# Side chains at the interface of a nanobody and a bacterial amidase

The starting design was a nanobody modelled against a largely helical face of an N-acetylmuramoyl-L-alanine amidase from Odoribacteraceae. All structures here were predicted, and every verdict on binding was computed from them rather than measured.

Target sequence: MDILNHRLVDCEAVHLTCSKNTRPLAPPDTIVLHYTAGSNGLASAHYLTRPDVTASAHYLTRPDVTASAHLVIDRKGDIIQLVPFNVEAWHAGKSFHLGRINLNRYSIGIELDNLGKLRREGERFIAECGKDVQPSDVFVDEANGQPTYWHRYTDEQLKTVVLVCLLLMDRYPIRYLLRHSDITPRKIDPGPAFPPELLELNR

Starting nanobody: EVQLVESGGGLVQPGGSLTLSCAASGFSIRGYLLAWYRQAPGKKRELVAYILPSGLDYYMKSVKGRFTISRDNAKNSVYLQMNSLRAEDTAVYYCAAYGMLIASDYWGQGTLVTVSS

Backbone model:
């Protein structure tokens, strides 16, 4: 895996051009992690429209959608690149970090294909979009003694996002790896099912 | 003072084996992503393998099935077992440690591995 002209090369990444994004991005210093369920109901827009592209990636490229990301990582750990790394994507929204606003101007946005927070109905776990999640794919967060239920990330997704983050850190002046929830108070992605050890400063 | 110190490099024949070691001092590796990189003469540095605190590992395609990364938190060390070595594995090998909130990445000085008959 390598980067050439701000695009992933020497890998099986699918390129799906997102022509609505045209504003230049200065060398980014931040990576922001998202889940697709947090991107304004993306997963509920449609299921699969193409065998080689997730529903979330296809939705984000639509000209009438005011959100986008640089990368989408599906549940198989496959990468879809929508925006070159020198072009601003619309992923952070109203955001704040270390005295800076509008983190789209400083960051790479990575969407992990994930259904987010789940509601429990008896033995069923149901995503906001209405999909059932198998109990084996449920992460239980027991903070404050009140359990919450979340769609688990796959090992393939975690391996791929780490690989991509390491490559970006080698090629760009990346200083921060943040959750969307770290920069936007009303956002909860990538949620407690994402391993916290991948995000914490450990000195 | 934070240090990573690689050892175990040397000359080996094709099909041979080596074990690289990387000892950390000045910090605990327990919460860190640990990685091995290599750089051959005239080439860019490339990621060889990594291991998460959880034990989840990754290998570059050309070394998968031949190389094994491991961590020993008690010895504050990371290892690379290299089997079935090839001439194209000839490089300087570096260990690195990442806290994943990337204010700091730590790097070793490198250890030379030469695979030749």
């Amino acid at each position: 895996m390598d980067i050439l002209n701000h695009r992933l090369v020497d890998c099986e990444a699918v390129h799906l051009t997102c022509s609505k994004n045209t504003r230049p991005l200065a060398p980014p210093d931040t990576i922001v992690l998202h889940y697709t369920a947090g991107s304004n109901g993306l997963a509920s827009a449609h299921y699969l429209t193409r065998p080689d592209v997730t529903a979330s990636a296809h939705y984000l490229t639509r000209p009438d959608v005011t959100a986008s990301a640089h990368l989408v990582i599906d549940r198989k750990g496959d990468i879809i690149q929508l925006v070159p790394f020198n072009v601003e994507a619309w992923h952070a929204g109203k955001s704040f970090h270390l005295g800076r606003i509008n983190l789209n101007r400083y960051s790479i946005g990575i969407e992990l294909d994930n259904l987010g927070k789940l509601r429990r109905e008896g033995e069923r776990f149901i995503a906001e979009c209405g999909k059932d999640v198998q109990p084996s794919d449920v992460f239980v967060d027991e903070a404050n003694g009140q359990p919450t239920y979340w769609h688990r990330y796959t090992d393939e997704q975690l391996k791929t996002v780490v690989l991509v983050c390491l490559l970006l850190m080698d090629r760009y002046p990346i200083r921060y790896l943040l959750r969307h929830s770290d920069i936007t108070p009303r956002k909860i992605d990538p949620g407690p099912a994402f391993p916290p050890e991948l995000l914490e400063l450990n000195r | 003072e934070v240090q990573l110190v690689e050892s175990g490099g040397g000359l080996v024949q094709p099909g041979g084996s080596l074990t690289l070691s990387c000892a950390a001092s000045g910090f605990s590796i327990r919460g860190y992503l640990l990685a091995w990189y290599r750089q051959a003469p005239g080439k860019k540095r490339e990621l060889v393998a990594y291991i998460l605190p959880s034990g989840l590992d990754y290998y570059m395609k050309s070394v998968k099935g031949r190389f094994t990364i491991s961590r020993d938190n008690a010895k504050n060390s990371v290892y690379l077992q290299m089997n079935s070595l090839r001439a194209e594995d000839t490089a300087v090998y570096y260990c690195a440690a990442y806290g994943m909130l990337i204010a700091s990445d730590y790097w070793g000085q490198g250890t030379l591995v030469t695979v030749s008959s």

Numbering runs sequentially along each chain, without an antibody scheme. Every residue mentioned from 155 upward belongs to the target, and the rest to the nanobody.

CDR2 lay along a target helix, where Tyr50 hydrogen-bonded to the backbone of Lys159 and rested against Val162, Leu163 and Leu166. The nanobody's Leu33, Leu47 and Tyr98 also gathered around Leu166. In CDR3, Met100 and Leu101 reached Leu177 on a target strand and the stretch from Leu198 to Glu200. In the framework, Arg45 formed a salt bridge with Asp170, while Lys44 sat near the like-charged Arg171. Each mutant was made from, and compared with, the best design at that point, called the parent.

Mutant 1. P53M replaced a CDR2 proline resting on Glu197, and A103M lengthened a CDR3 alanine that grazed Arg175. The pair was predicted to diminish binding. No reliable pose emerged, so neither substitution could be singled out, although losing proline's rigidity may have loosened CDR2.

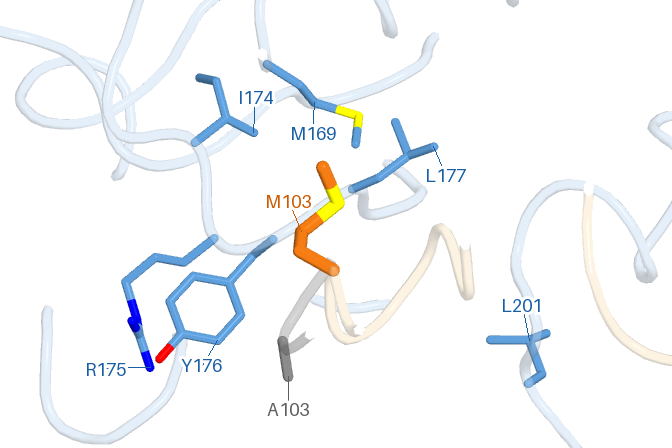
A103M beside target Met169, Ile174 and Arg175, with the old side chain in gray, the new one in orange and target residues in blue. In every panel, a dashed line is a polar contact in that particular model; the discussion ignores those that don't recur across predictions.

Mutant 2. L33Y put an aromatic ring in place of the CDR1 leucine that touched Leu166. It scored below the parent. Its placement was uncertain, but tyrosine may be too bulky, or its hydroxyl too polar, for this aliphatic patch.

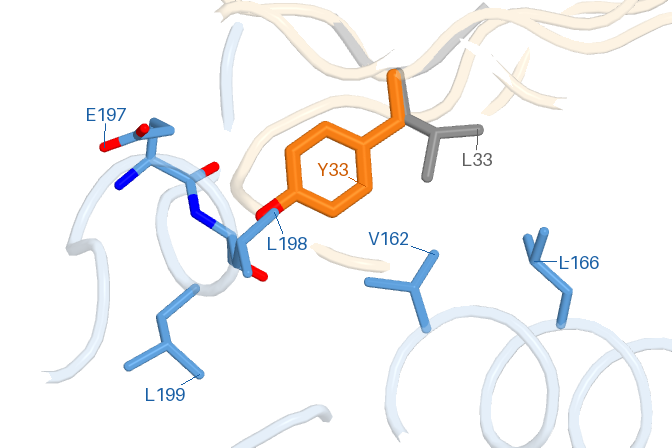
L33Y laid onto the parent's pose, near target Val162, Leu166 and Leu198.

Mutant 3. I102V shortened a CDR3 residue that brushed Arg175 and Leu201, while S104E added charge where serine had no consistent partner. Predicted binding was reduced. The complex could not be modelled with confidence, and the sparse original contacts offered little explanation.

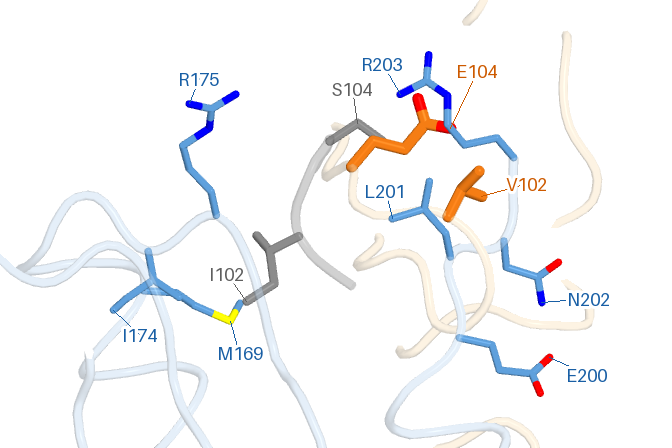
I102V and S104E superimposed on the parent's pose, with target Arg175, Leu201 and Arg203.

Mutant 4. L33Y returned at the Leu166 contact, joined by Y58E, which replaced a CDR2 tyrosine lying on Leu163. This mutant was expected to be a weaker binder and had no dependable pose. Glutamate is a poor partner for leucine, but L33Y had scored lower by itself, so the effect of Y58E remained unclear.

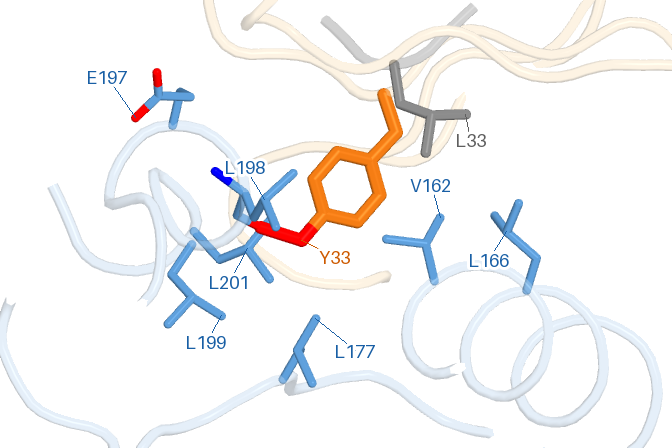
L33Y among target Val162, Leu166, Leu177 and Leu198.

Mutant 5. L33I reshaped the side chain on Leu166, and L101A trimmed the CDR3 leucine that touched Leu177, Leu199 and Glu200. Together they were predicted to boost binding, and this became the parent. Ile33 now met Val162 and Leu198, Ala101 lay against Leu199, Glu200 and Leu201, and Met100 picked up Cys165. A smaller residue at 101 may have let CDR3 settle closer, though neither substitution was tested alone.

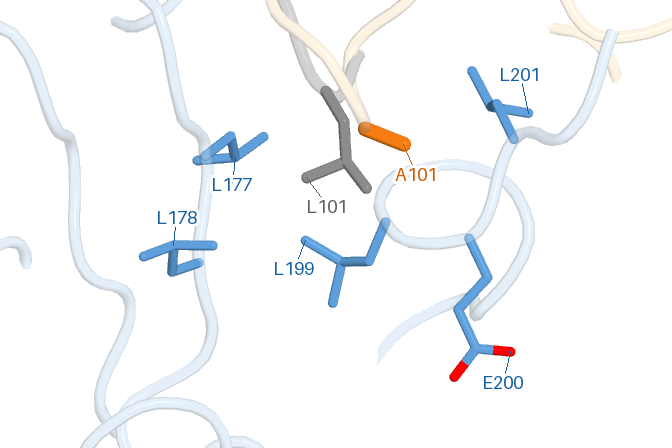
L101A with target Leu177, Leu199, Glu200 and Leu201.

Mutant 6. In CDR3, G99S gave a side chain to a glycine that skimmed Leu201, and A101N replaced the alanine lying along Leu199 to Leu201. The combination was predicted to be deleterious. With no trustworthy structure to consult, one possibility is that asparagine's polar amide fitted badly between the target's leucines.

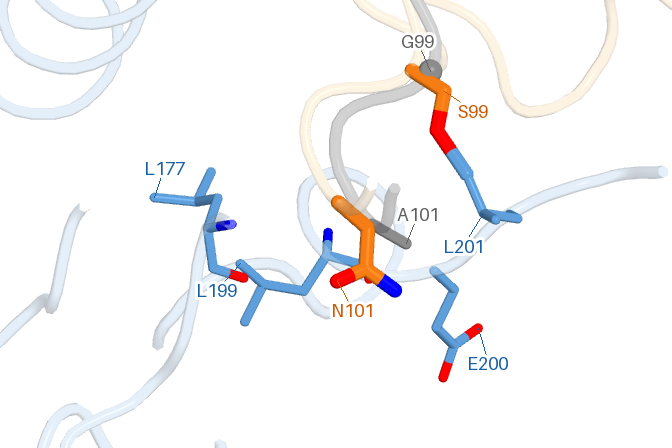
G99S and A101N near target Leu177, Leu199, Glu200 and Leu201.

Mutant 7. D57Y removed a CDR2 aspartate at the fringe of Lys159, and I102D introduced one where isoleucine lightly touched Arg175. This mutant scored far below the parent, and its binding mode was unresolved. Losing attraction to the lysine or placing a charge in a mostly hydrophobic stretch of CDR3 could each have contributed.

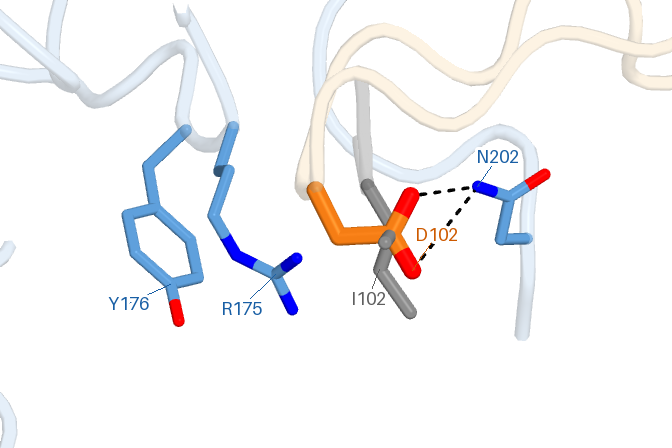
I102D alongside target Arg175, Tyr176 and Asn202.

Mutant 8. A103L enlarged an alanine that, in this parent, touched Met169, Ile174 and Arg175 and shared a backbone hydrogen bond with Arg175. Predicted binding was essentially unchanged, so the parent was kept. Leu103 held the same neighbours and also reached Tyr176 and Leu177. There seemed to be room for it, but the extra contact brought no clear benefit.

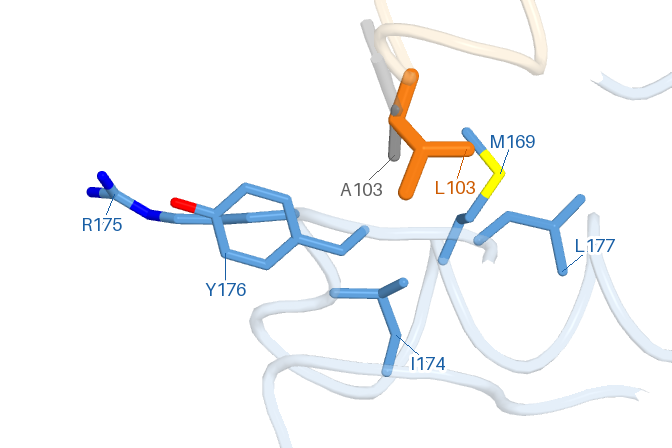
A103L with target Met169 and the stretch from Ile174 to Leu177.

Mutant 9. L56Q exchanged the CDR2 leucine resting on Asp155 and Lys159 for glutamine. This single substitution was predicted to diminish binding sharply, leaving no credible pose. Charged residues also have hydrocarbon portions, especially lysine, and leucine probably covered these better than an amide could.

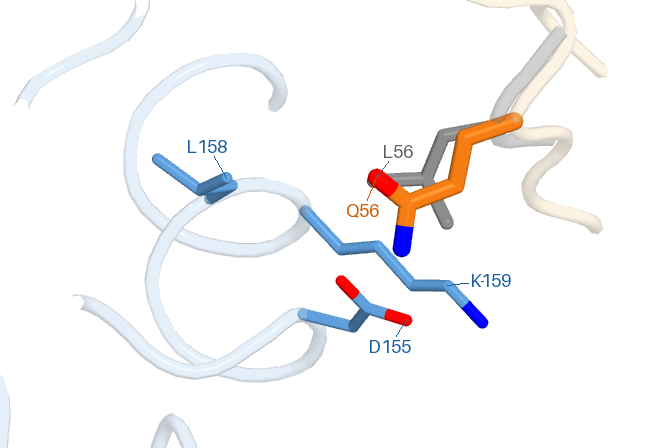
L56Q laid onto the parent's pose, beside target Asp155, Leu158 and Lys159.

Mutant 10. I33L restored leucine where isoleucine touched Val162 and Leu198, and Y98F removed the hydroxyl from a CDR3 tyrosine lying on Leu166 and Met169. The result was expected to be a much weaker binder and could not be placed reliably. The hydroxyl may have mattered, although it had shown no hydrogen bond to the target, or Leu33 may have suited this version of CDR3 poorly.

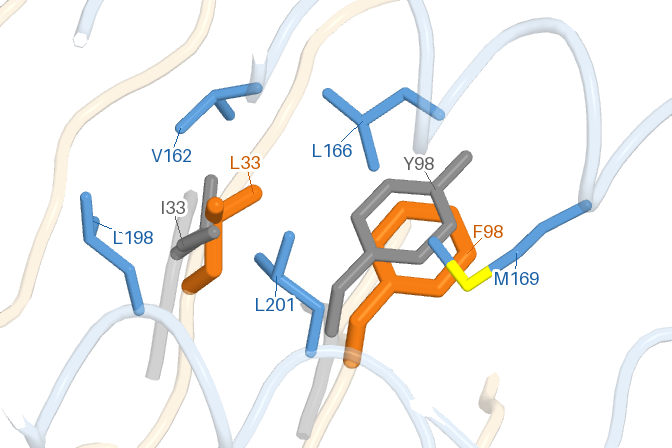
I33L and Y98F with target Val162, Leu166, Met169 and Leu198.

Mutant 11. Y32D replaced a CDR1 tyrosine that only just reached Arg203, and Y58L replaced the tyrosine on Leu163. Predicted binding was greatly reduced. No firm pose was available, but losing both broad aromatic surfaces may have cost packing that the smaller residues could not supply.

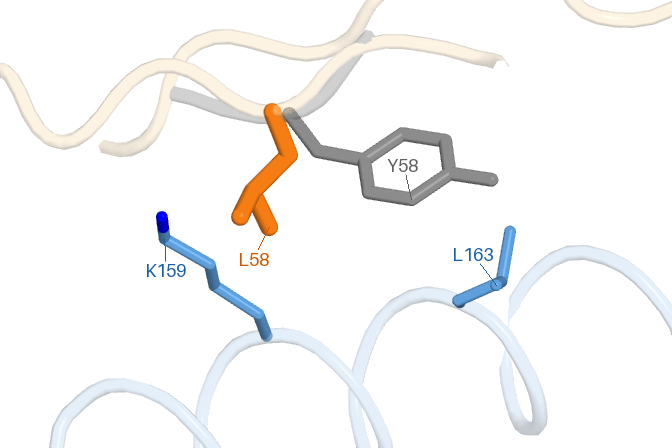
Y58L superimposed on the parent's pose, next to target Lys159 and Leu163.

Mutant 12. I33L again replaced the isoleucine on Val162 and Leu198, this time with G99D at the glycine bordering Leu201. Predicted binding was improved, and both substitutions were carried forward. Leu33 returned to Leu166, while Asp99 leaned on Asn202 and hydrogen-bonded to its backbone. Met100 traded Cys165 for Leu166, Tyr98 left Met169, and Ala103 lost its backbone bond to Arg175. The new link to Asn202 plausibly outweighed those losses, though its share was not isolated. Leu33 was evidently acceptable here, which cast more suspicion on Y98F in mutant 10.

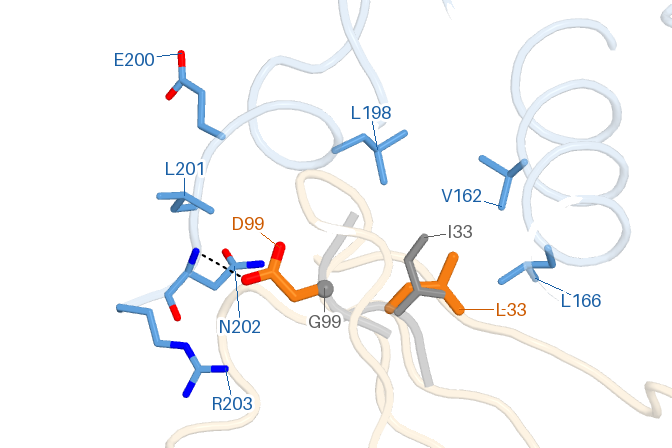
I33L and G99D with target Val162, Leu166, Leu201 and Asn202.

Mutant 13. Y32D replaced the tyrosine that now lay on Asn202, and A103I added a branched side chain where alanine met Met169, Ile174 and Arg175. The mutant scored below the parent. Asp32 formed a salt bridge with Arg203 and Ile103 swapped Ile174 for Tyr176, but Ala101 lost a backbone hydrogen bond to Leu177. The new charge pair may have been too little to offset a missing ring or a shifted CDR3 backbone.

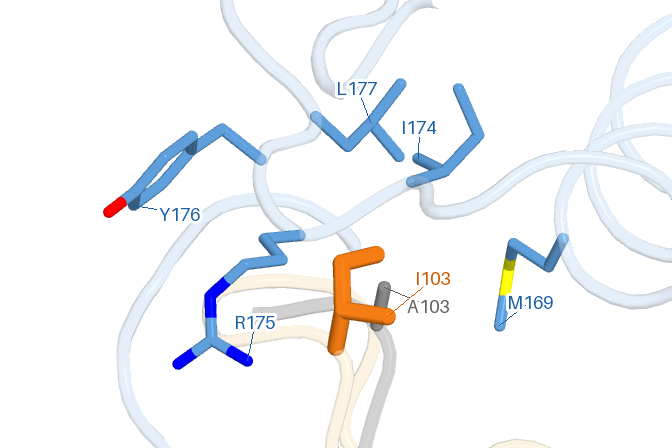
A103I near target Met169, Ile174, Arg175 and Tyr176.

Mutant 14. M100G removed the methionine spanning Leu166, Met169, Leu177 and Leu198, and A103G removed the methyl group beside Met169, Ile174 and Arg175. The pair was predicted to be strongly deleterious, and no convincing complex formed in the model. The glycines probably both emptied a hydrophobic contact and made CDR3 more flexible.

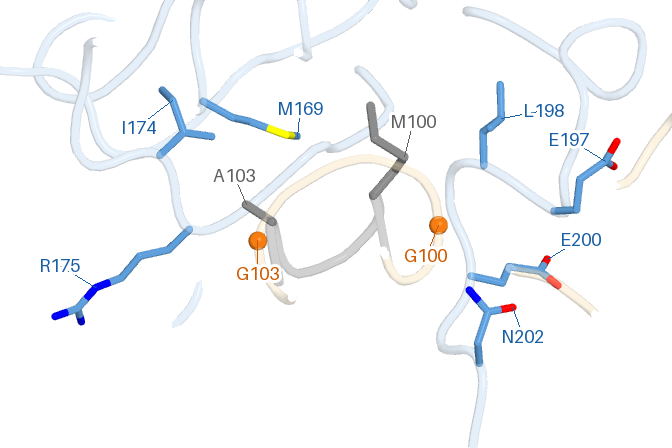
M100G and A103G laid onto the parent's pose, with target Met169, Ile174, Arg175 and Leu198.

Mutant 15. D99Q put a longer, neutral side chain in place of the aspartate bonded to the backbone of Asn202. It was predicted to boost binding substantially and became the parent. Gln99 kept both the hydrogen bond and the packing with Asn202, and Ala101 gained a backbone hydrogen bond to Leu198. Glutamine's reach may have let the loop seat better, and removing a negative charge near Glu200 may also have helped.

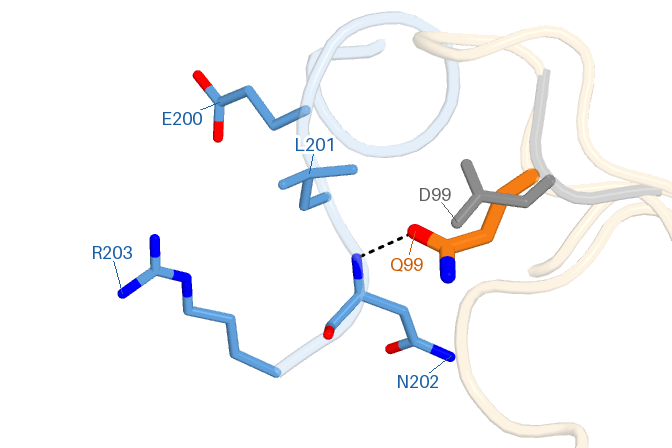
D99Q beside target Glu200, Leu201, Asn202 and Arg203.

Mutant 15 was the best design overall, with a confidently modelled interface, and was expected to be a much stronger binder than the start. Because position 33 had returned to leucine, it differed from the start only by G99Q and L101A.

Final nanobody: EVQLVESGGGLVQPGGSLTLSCAASGFSIRGYLLAWYRQAPGKKRELVAYILPSGLDYYMKSVKGRFTISRDNAKNSVYLQMNSLRAEDTAVYYCAAYQMAIASDYWGQGTLVTVSS

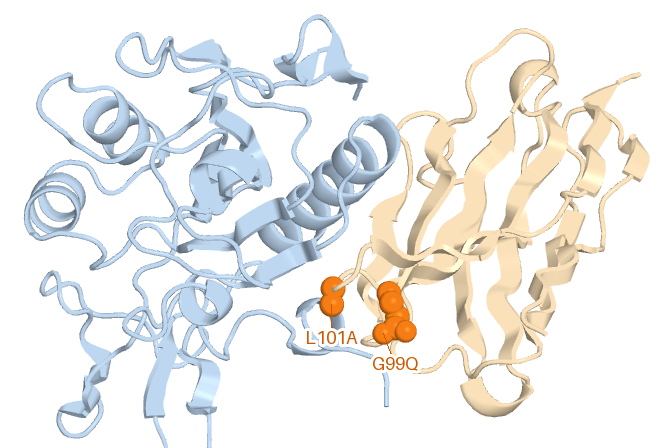
The whole final complex, with the target in pale blue, the nanobody in pale orange and the side chains changed by G99Q and L101A as orange spheres.

On this target, the predictions favored hydrophobic cover for the helix running through Lys159, Val162, Leu163, Leu166 and Met169. The nanobody's Leu33, Tyr50, Leu52, Leu56, Tyr58, Tyr98 and Met100 supplied it. The most direct evidence was for leucine over glutamine at 56 and leucine over tyrosine at 33, while Tyr50 and Leu52 were never varied.

In CDR3, they favored glutamine at 99 to reach the backbone of Asn202, alongside a small alanine at 101 whose backbone paired with Leu177 and Leu198. Alanine sufficed at 103, where leucine was neutral. The clearest things to avoid were tyrosine at 33 and a polar amide at 56. More tentatively, since these changes came only in pairs, the predictions argued against replacing the tyrosines at 32, 58 and 98, stripping the side chain from 100, or making 101 or 102 polar.